Client: A phenylalanine on one of the target's helices sits among several side chains of my 78-residue minibinder. The target is a Core-binding (CB) domain-containing protein from Bacillota.

Target sequence: MPAYRDKERNTWYSSFKYKDWSGKSRSKTKRGFATKKEAQNWENQFKLREFHELDMRFDKFYKLYLEYCQKRFKLNTVKTKDQIFTFHILTFFEEKRMNEITPAMVTAWQNILLDERDDENRSYSMTYLKTIHNQLSAIFNHACRFYNLPKNPARTVGNTG

Starting binder: DPDERPEFMESEAAYELAREMRKVIREAIERGESEAEVEARLLAVIEGMAGRLPPPHLRRIFRQFRRYARMRLLIRNQ

Here is the predicted structure of the unmutated complex.
Amino acid sequence: MPAYRDKERNTWYSSFKYKDWSGKSRSKTKRGFATKKEAQNWENQFKLREFHELDMRFDKFYKLYLEYCQKRFKLNTVKTKDQIFTFHILTFFEEKRMNEITPAMVTAWQNILLDERDDENRSYSMTYLKTIHNQLSAIFNHACRFYNLPKNPARTVGNTG
Amino acid sequence: DPDERPEFMESEAAYELAREMRKVIREAIERGESEAEVEARLLAVIEGMAGRLPPPHLRRIFRQFRRYARMRLLIRNQ
Repeated sequence: MPAYRDKERNTWYSSFKYKDWSGKSRSKTKRGFATKKEAQNWENQFKLREFHELDMRFDKFYKLYLEYCQKRFKLNTVKTKDQIFTFHILTFFEEKRMNEITPAMVTAWQNILLDERDDENRSYSMTYLKTIHNQLSAIFNHACRFYNLPKNPARTVGNTG
Repeated sequence: DPDERPEFMESEAAYELAREMRKVIREAIERGESEAEVEARLLAVIEGMAGRLPPPHLRRIFRQFRRYARMRLLIRNQ
């Protein structure tokens, strides 16, 4: 991998194209290395990191997932999915990185739903809890299938309904 | 029944409230606010929705989002 000299700053820089976690081609430039070898090492470490981890916030991944769903499902189905995510999922998971969500985090989230009661002390139905859990599991399956997430953290926790 | 969606979720006003609650929680946590300060902000949002949703729906949404906020604060502090 070549590194390039910044003659005006008497430094080295790395400039290259790579494929991100989605397979999309991207460009990266980083300047200010003292040596050619430092620029080359940084580029190599960057490419290894990007190849091996889905390091994206849940809310940003959700936008990609929703766009995928909009091309495949009827409008009302997509609206229902977005309501479930907005009311039950996004507030808990939004800032968490896809590759950092653990089964323990999914369990903590499930416990919030299992403990919910209305004014008449009624819980969510088992059917509705299953629907909510299946929505969370589906986005992680999508990440595993198309975005190199190693495991679905919702799969091993079990269904709430 | 795949349409067992709770009644409190059916209106556009409820959907607007859920989005606002999420935004308020995110911003307050980023400012480093305490659990009590976050709860006070959520109550202010609820007060702004008075007359647009039935009180039982407001209470249900408030309790649920307060639980999410509390859990995010607990996890962040670990």

Consultant: That is the target's Phe87, which faces the binder's N-terminal loop and helices 1 and 3. Every structure and outcome here is computed, so treat it as plausible but untested. Each step mutates the binder and is compared with the running best, initially your starting design.

Client: Judge the p.Arg5Thr/p.Arg22Tyr variant: does predicted binding drop?

Consultant: Yes, it drops sharply. The binder's loop residue 5 loses its hydrogen bond to target Gln83. On helix 1, Tyr22 still rests against target Leu90 and Thr91 and adds backbone hydrogen bonds, but cannot replace arginine's salt bridge to Glu94. Either loss could matter.

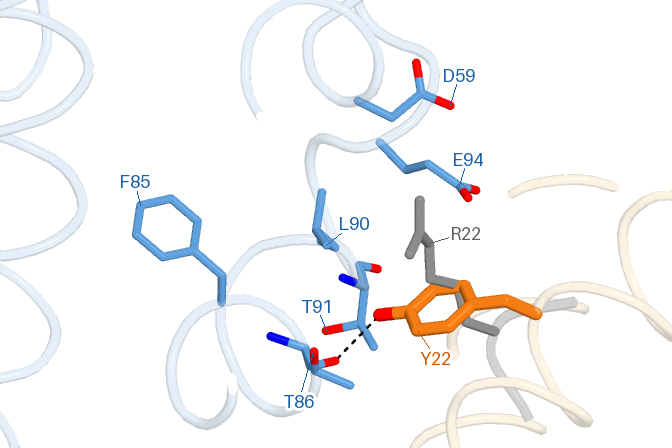
The p.Arg22Tyr site near target Leu90, Thr91 and Glu94, with the old side chain gray, the new one orange and target residues blue. The close-ups each come from a single predicted structure, whose polar contacts are dashed; the text goes by what most predictions agree on, which may be fewer bonds.

Client: Describe the change in predicted affinity from p.Glu4Asn/p.Arg26Lys.

Consultant: It falls. Binder residue 4 only grazes the target in either form. Lys26 trades a salt bridge with target Glu94 for one with Asp59, and comes close to the target's positive Arg57. Repulsion may contribute, though the mutations are not separated.

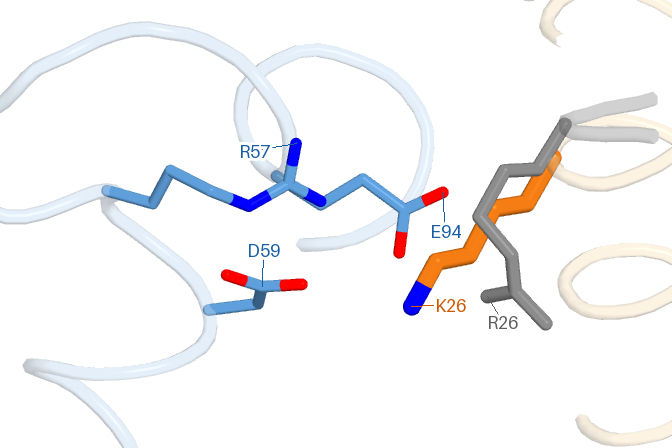
The p.Arg26Lys site with target Arg57, Asp59 and Glu94.

Client: Would p.Pro6Gln tighten or loosen the modelled grip?

Consultant: Loosen it greatly. The binder's Pro6 lies against target Tyr124 and Tyr128, and the variant cannot be placed reliably. Proline probably both stiffens the loop and offers a ring that suits those aromatic faces.

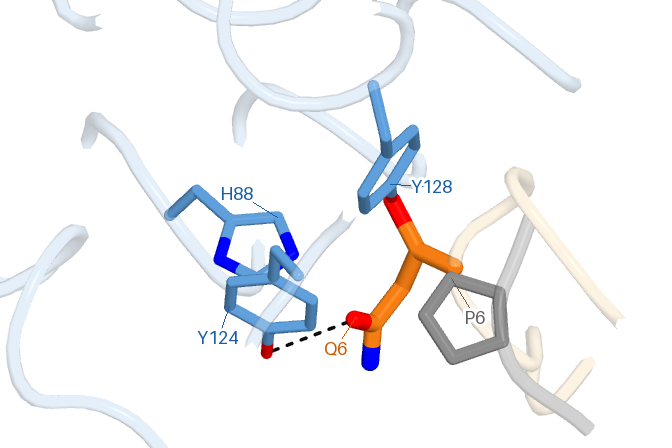
The p.Pro6Gln site with target His88, Tyr124 and Tyr128.

Client: Does predicted binding drop with p.Arg22Asn?

Consultant: Yes, it drops. Binder Asn22 hydrogen-bonds to target Thr91 and the Thr86 backbone, but gives up the Leu90 contact and Glu94 salt bridge. As with tyrosine, neutral hydrogen bonds seem a poor substitute for a long, charged side chain.

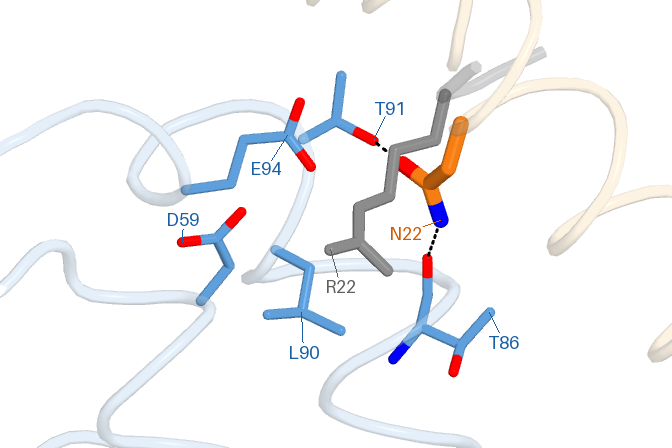
The p.Arg22Asn site with target Thr86, Leu90, Thr91 and Glu94.

Client: How does predicted affinity change with p.Ala18Ser?

Consultant: It falls steeply. This helix 1 residue touches target Phe87 either way, while binder Met9 loses contact with target His88. The contacts hardly explain so large an effect; perhaps a hydroxyl is unwelcome against the nonpolar ring.

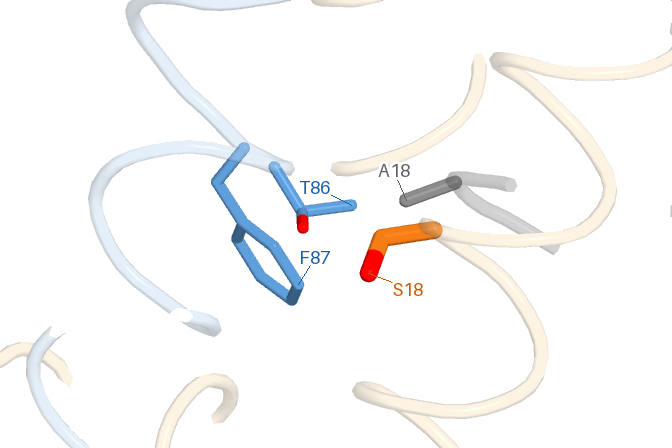
The p.Ala18Ser site with target Thr86 and Phe87.

Client: Would p.Glu4Lys tighten or loosen the predicted hold?

Consultant: Neither, likely. The binder's Glu4 skims target Thr127 and Tyr128, and lysine skims only Tyr128. Reversing the charge changes little, which suggests a peripheral position.

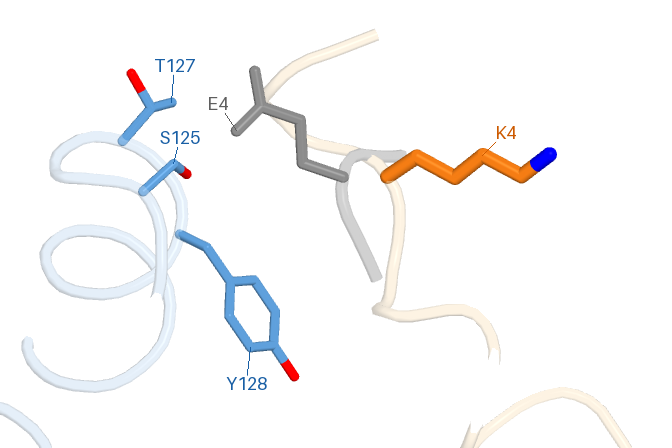
The p.Glu4Lys site with target Ser125, Thr127 and Tyr128.

Client: Judge p.Met9His: does modelled binding drop?

Consultant: Yes, heavily. Binder Met9 fits against target Gln83, Phe87 and His88, whereas histidine finds no lasting contact. The binder's Arg5 and Pro6 also lose their partners, so the flexible, nonpolar methionine may anchor the whole loop.

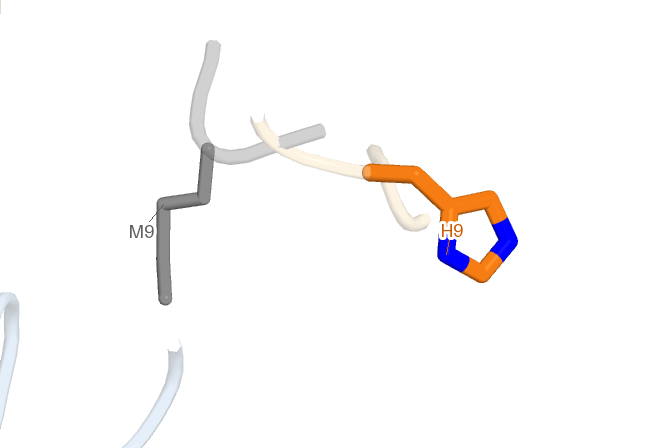
The p.Met9His site, with the old binder laid onto the new pose and no target residue near enough to draw.

Client: Describe the predicted effect of p.Ala18Ile/p.Arg26Lys on affinity.

Consultant: It falls a long way, and no dependable pose emerges. Branched isoleucine might crowd target Phe87 where alanine fits, but lysine may also disturb the pairing with target Glu94. The blame cannot be assigned.

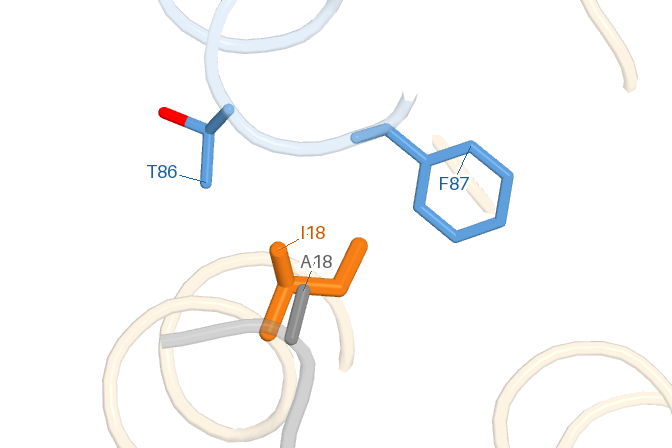
The p.Ala18Ile site with target Thr86 and Phe87.

Client: Would p.Glu4Thr/p.Met9Gln tighten or loosen the computed grip?

Consultant: Loosen it considerably. Binder Thr4 makes no stable contact, and Gln9 merely brushes target Lys79 and Gln83. The binder's backbone finds new hydrogen bonds to Gln83, but its Pro6 leaves the target tyrosines. That resembles the histidine result, making position 9 the likelier cause.

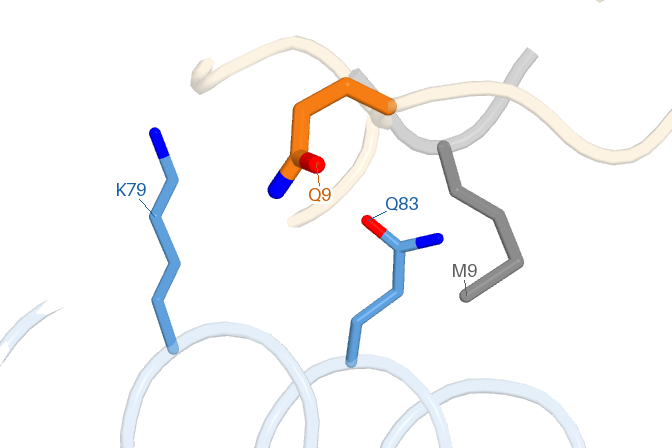
The p.Met9Gln site with target Lys79 and Gln83, the old binder laid onto the new pose.

Client: Is binding expected to drop with p.Arg63Leu?

Consultant: Yes, it drops. From helix 3, binder Arg63 reaches a target loop, forming a salt bridge with Asp119 and a hydrogen bond to the Arg117 backbone. Leucine can do neither, which probably explains the decline.

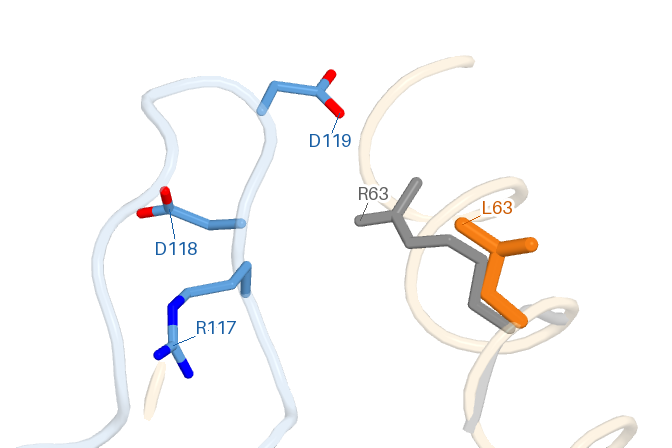
The p.Arg63Leu site with target Arg117, Asp118 and Asp119.

Client: What happens to predicted affinity with p.Gln64Leu/p.Tyr68Phe?

Consultant: It rises, and this becomes the running best. Both binder residues are on helix 3. Leu64 keeps contact with target Glu116 but gives up hydrogen bonds to His88, Tyr124 and the Phe87 backbone. Phe68 loses tyrosine's hydrogen bonds to the target backbone yet stays nestled against His88, Thr91, Phe92 and Ile112. Burying polar groups costs them their water, so nonpolar replacements may suit this patch better. Neither mutation can take the credit alone.

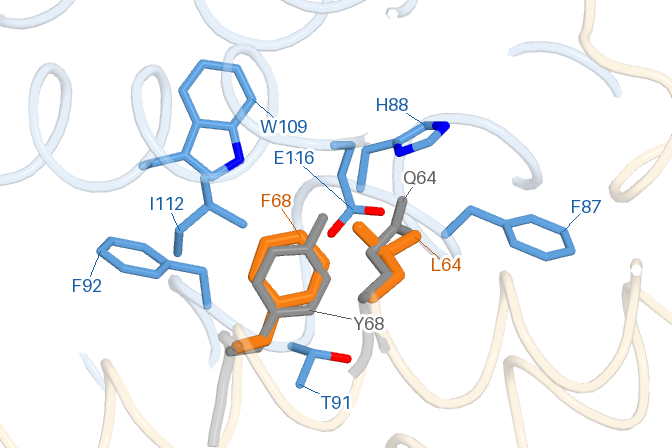
The p.Gln64Leu/p.Tyr68Phe sites with target His88, Thr91, Phe92, Ile112 and Glu116.

Client: With that pair carried forward, would p.Met9Gln tighten or loosen the predicted grip?

Consultant: Loosen it. Binder Gln9 loses methionine's packing on target Phe87 and His88, and binder Pro6 again leaves Tyr124 and Tyr128. With no accompanying mutation, this points to position 9 itself.

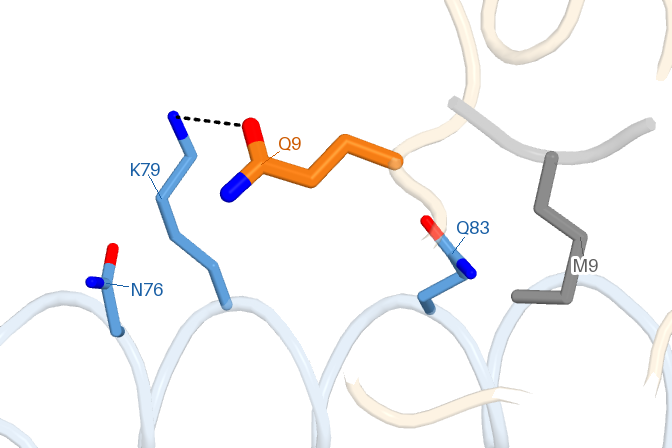
The p.Met9Gln site with target Asn76, Lys79 and Gln83, the old binder laid onto the new pose.

Client: Judge the p.Arg5Lys/p.Arg59Asn variant: does predicted binding drop?

Consultant: No, it holds steady, and the running best stays. Binder Lys5 preserves the hydrogen bond to target Gln83, while Asn59 gives up a salt bridge to target Asp119. That bridge may be dispensable, or gains such as a new backbone hydrogen bond to target Ser125 may offset it.

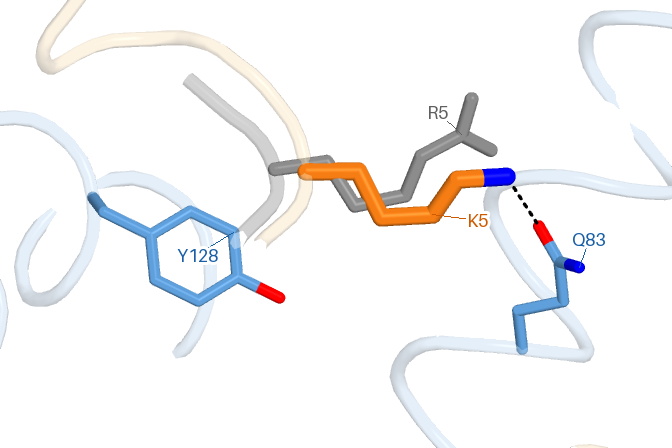
The p.Arg5Lys site with target Gln83 and Tyr128.

Client: Describe the change in computed affinity from p.Phe8Tyr/p.Phe68Val.

Consultant: It falls sharply. Binder Tyr8 stays on target Phe87 and adds a hydrogen bond to Tyr124. Val68 keeps target Thr91 and Phe92 but no longer reaches His88 or Ile112. An underfilled pocket is a plausible cause, though the hydroxyl at position 8 could also cost something.

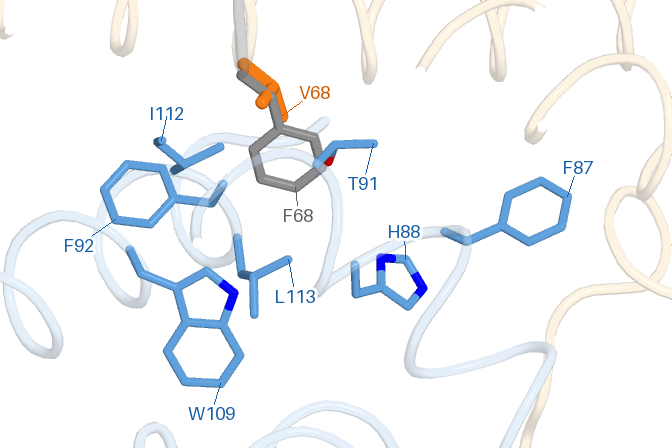
The p.Phe68Val site with target His88, Thr91, Phe92 and Ile112.

Client: Would p.Ile61Leu tighten or loosen the modelled hold?

Consultant: Tighten it, giving a new running best. This helix 3 residue meets target Phe87 in both forms. Binder Ala14 now touches Phe87 too, and Met9 reaches target Ile84, though some contacts go, including binder Arg5's hydrogen bond to Gln83. Leucine branches farther from the backbone and favors helices, so it may let the binder settle better around the ring.

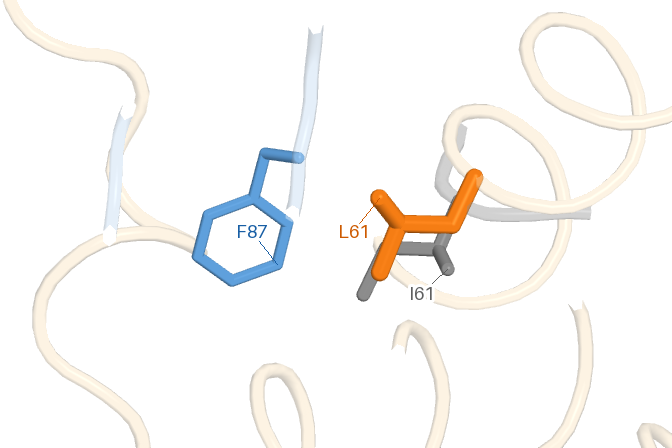
The p.Ile61Leu site with target Phe87.

Client: Keeping Leu61, does predicted binding drop with p.Phe8Val?

Consultant: Yes, steeply. The binder's Phe8 lies against target Phe87, whereas valine only grazes Gln83. Neighboring Met9 also loses target Gln83 and Ile84. The large ring appears to help seat the loop.

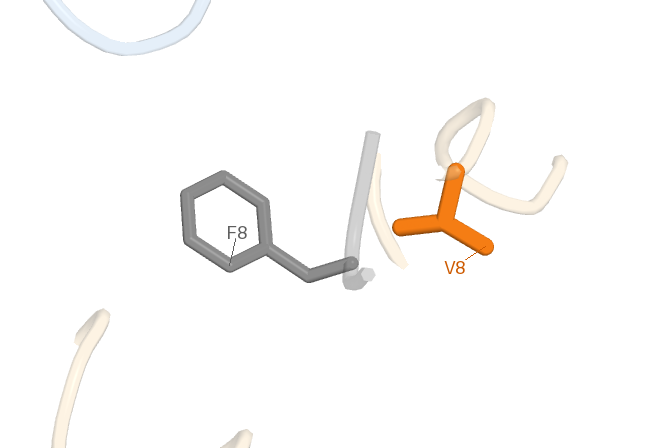
The p.Phe8Val site, with the old binder laid onto the new pose and no target residue within drawing range.

Client: How does predicted affinity respond to p.Ser34Thr/p.Met71Ala?

Consultant: It falls greatly. Binder loop residue 34 has no persistent target contact in either form. On helix 3, Met71 spans target Phe92, Ala108 and Ile112, while alanine retains only Ile112. Lost hydrophobic coverage is the likelier explanation, although it is not isolated.

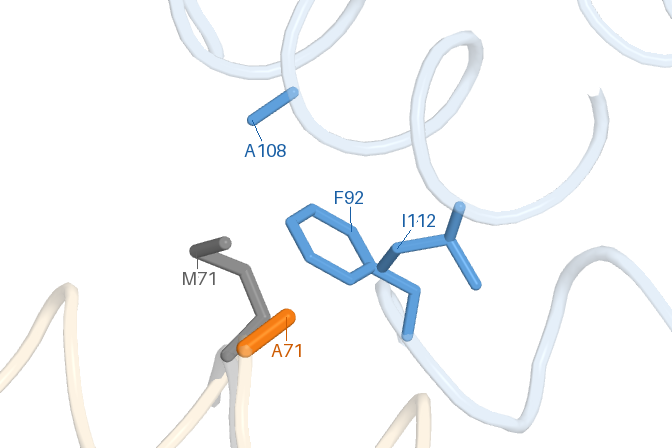
The p.Met71Ala site with target Phe92, Ala108 and Ile112.

Client: Would p.Met9Gln tighten or loosen the predicted grip of this running best?

Consultant: Loosen it severely. Binder Gln9 hardly reaches target Gln83 and abandons Ile84 and Phe87. The binder's Pro6 and Phe8 lose their aromatic partners too. Glutamine is about as long as methionine, so nonpolar character seems to matter beyond reach alone.

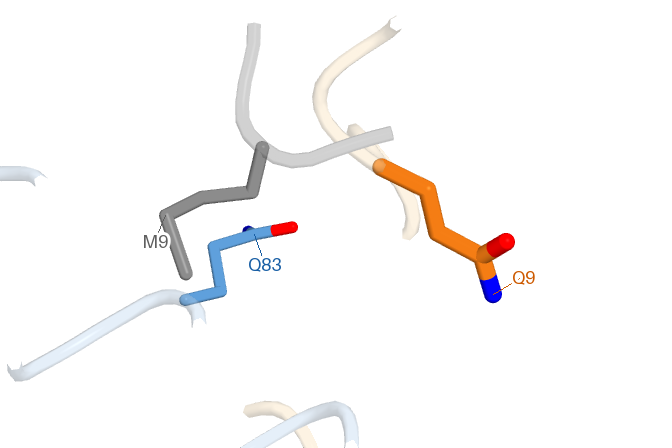
The p.Met9Gln site with target Gln83, the old binder laid onto the new pose.

Client: Judge p.Ala18Gln/p.Arg67Gln: does expected binding drop?

Consultant: Yes, it drops. Binder Gln18 touches target Thr86 as well as Phe87, while Gln67 keeps target Ile112 but loses the salt bridge to Asp115. Crowding beside Phe87, the missing charge, or both could be responsible.

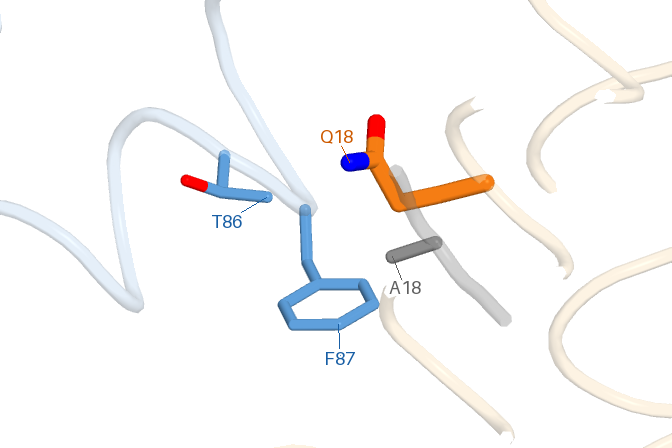
The p.Ala18Gln site with target Thr86 and Phe87.

Client: Which design is best overall?

Consultant: The one carrying p.Ile61Leu/p.Gln64Leu/p.Tyr68Phe. It is predicted to bind far better than the start, with a confidently modelled interface.

Final binder: DPDERPEFMESEAAYELAREMRKVIREAIERGESEAEVEARLLAVIEGMAGRLPPPHLRRLFRLFRRFARMRLLIRNQ

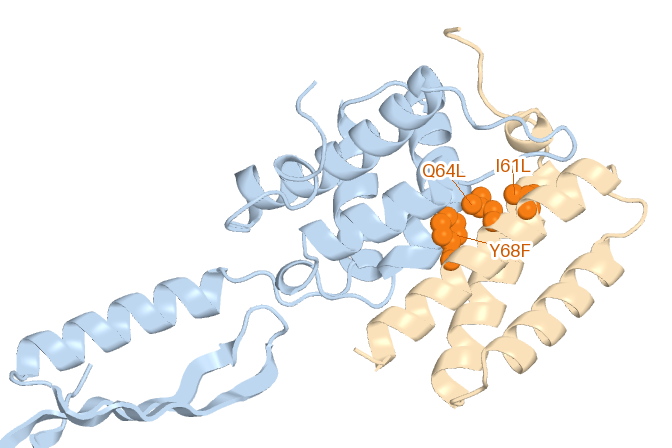
The whole final complex, with the target pale blue, the binder pale orange and the side chains that differ from the start as orange spheres.

Client: What does this target want from a binder?

Consultant: The predictions favor a nonpolar enclosure for target Phe87: an aromatic ring at binder position 8, methionine at 9, a small alanine at 18 and leucine at 61, with Phe65 alongside. Binder Pro6 suits the target's Tyr124 and Tyr128. Along helix 3, they favor Leu64 and Phe68 as a pair, with Phe68 and Met71 covering target Phe92 and Ile112.

Around that core, they favor arginines at binder positions 22 and 63, reaching target Glu94 and Asp119. The case for arginine at 26 and 67 is less certain, since those change only alongside other positions. Binder position 4 tolerates a charge reversal, and 5 and 59 tolerate lysine and asparagine together.

They argue against polar replacements at binder positions 6, 9 and 18, and against shrinking position 8, and probably 68 or 71. Extra hydrogen bonds alone are no reason to keep a mutation: here the predictions favor close nonpolar packing at the center and well-placed charges at the rim.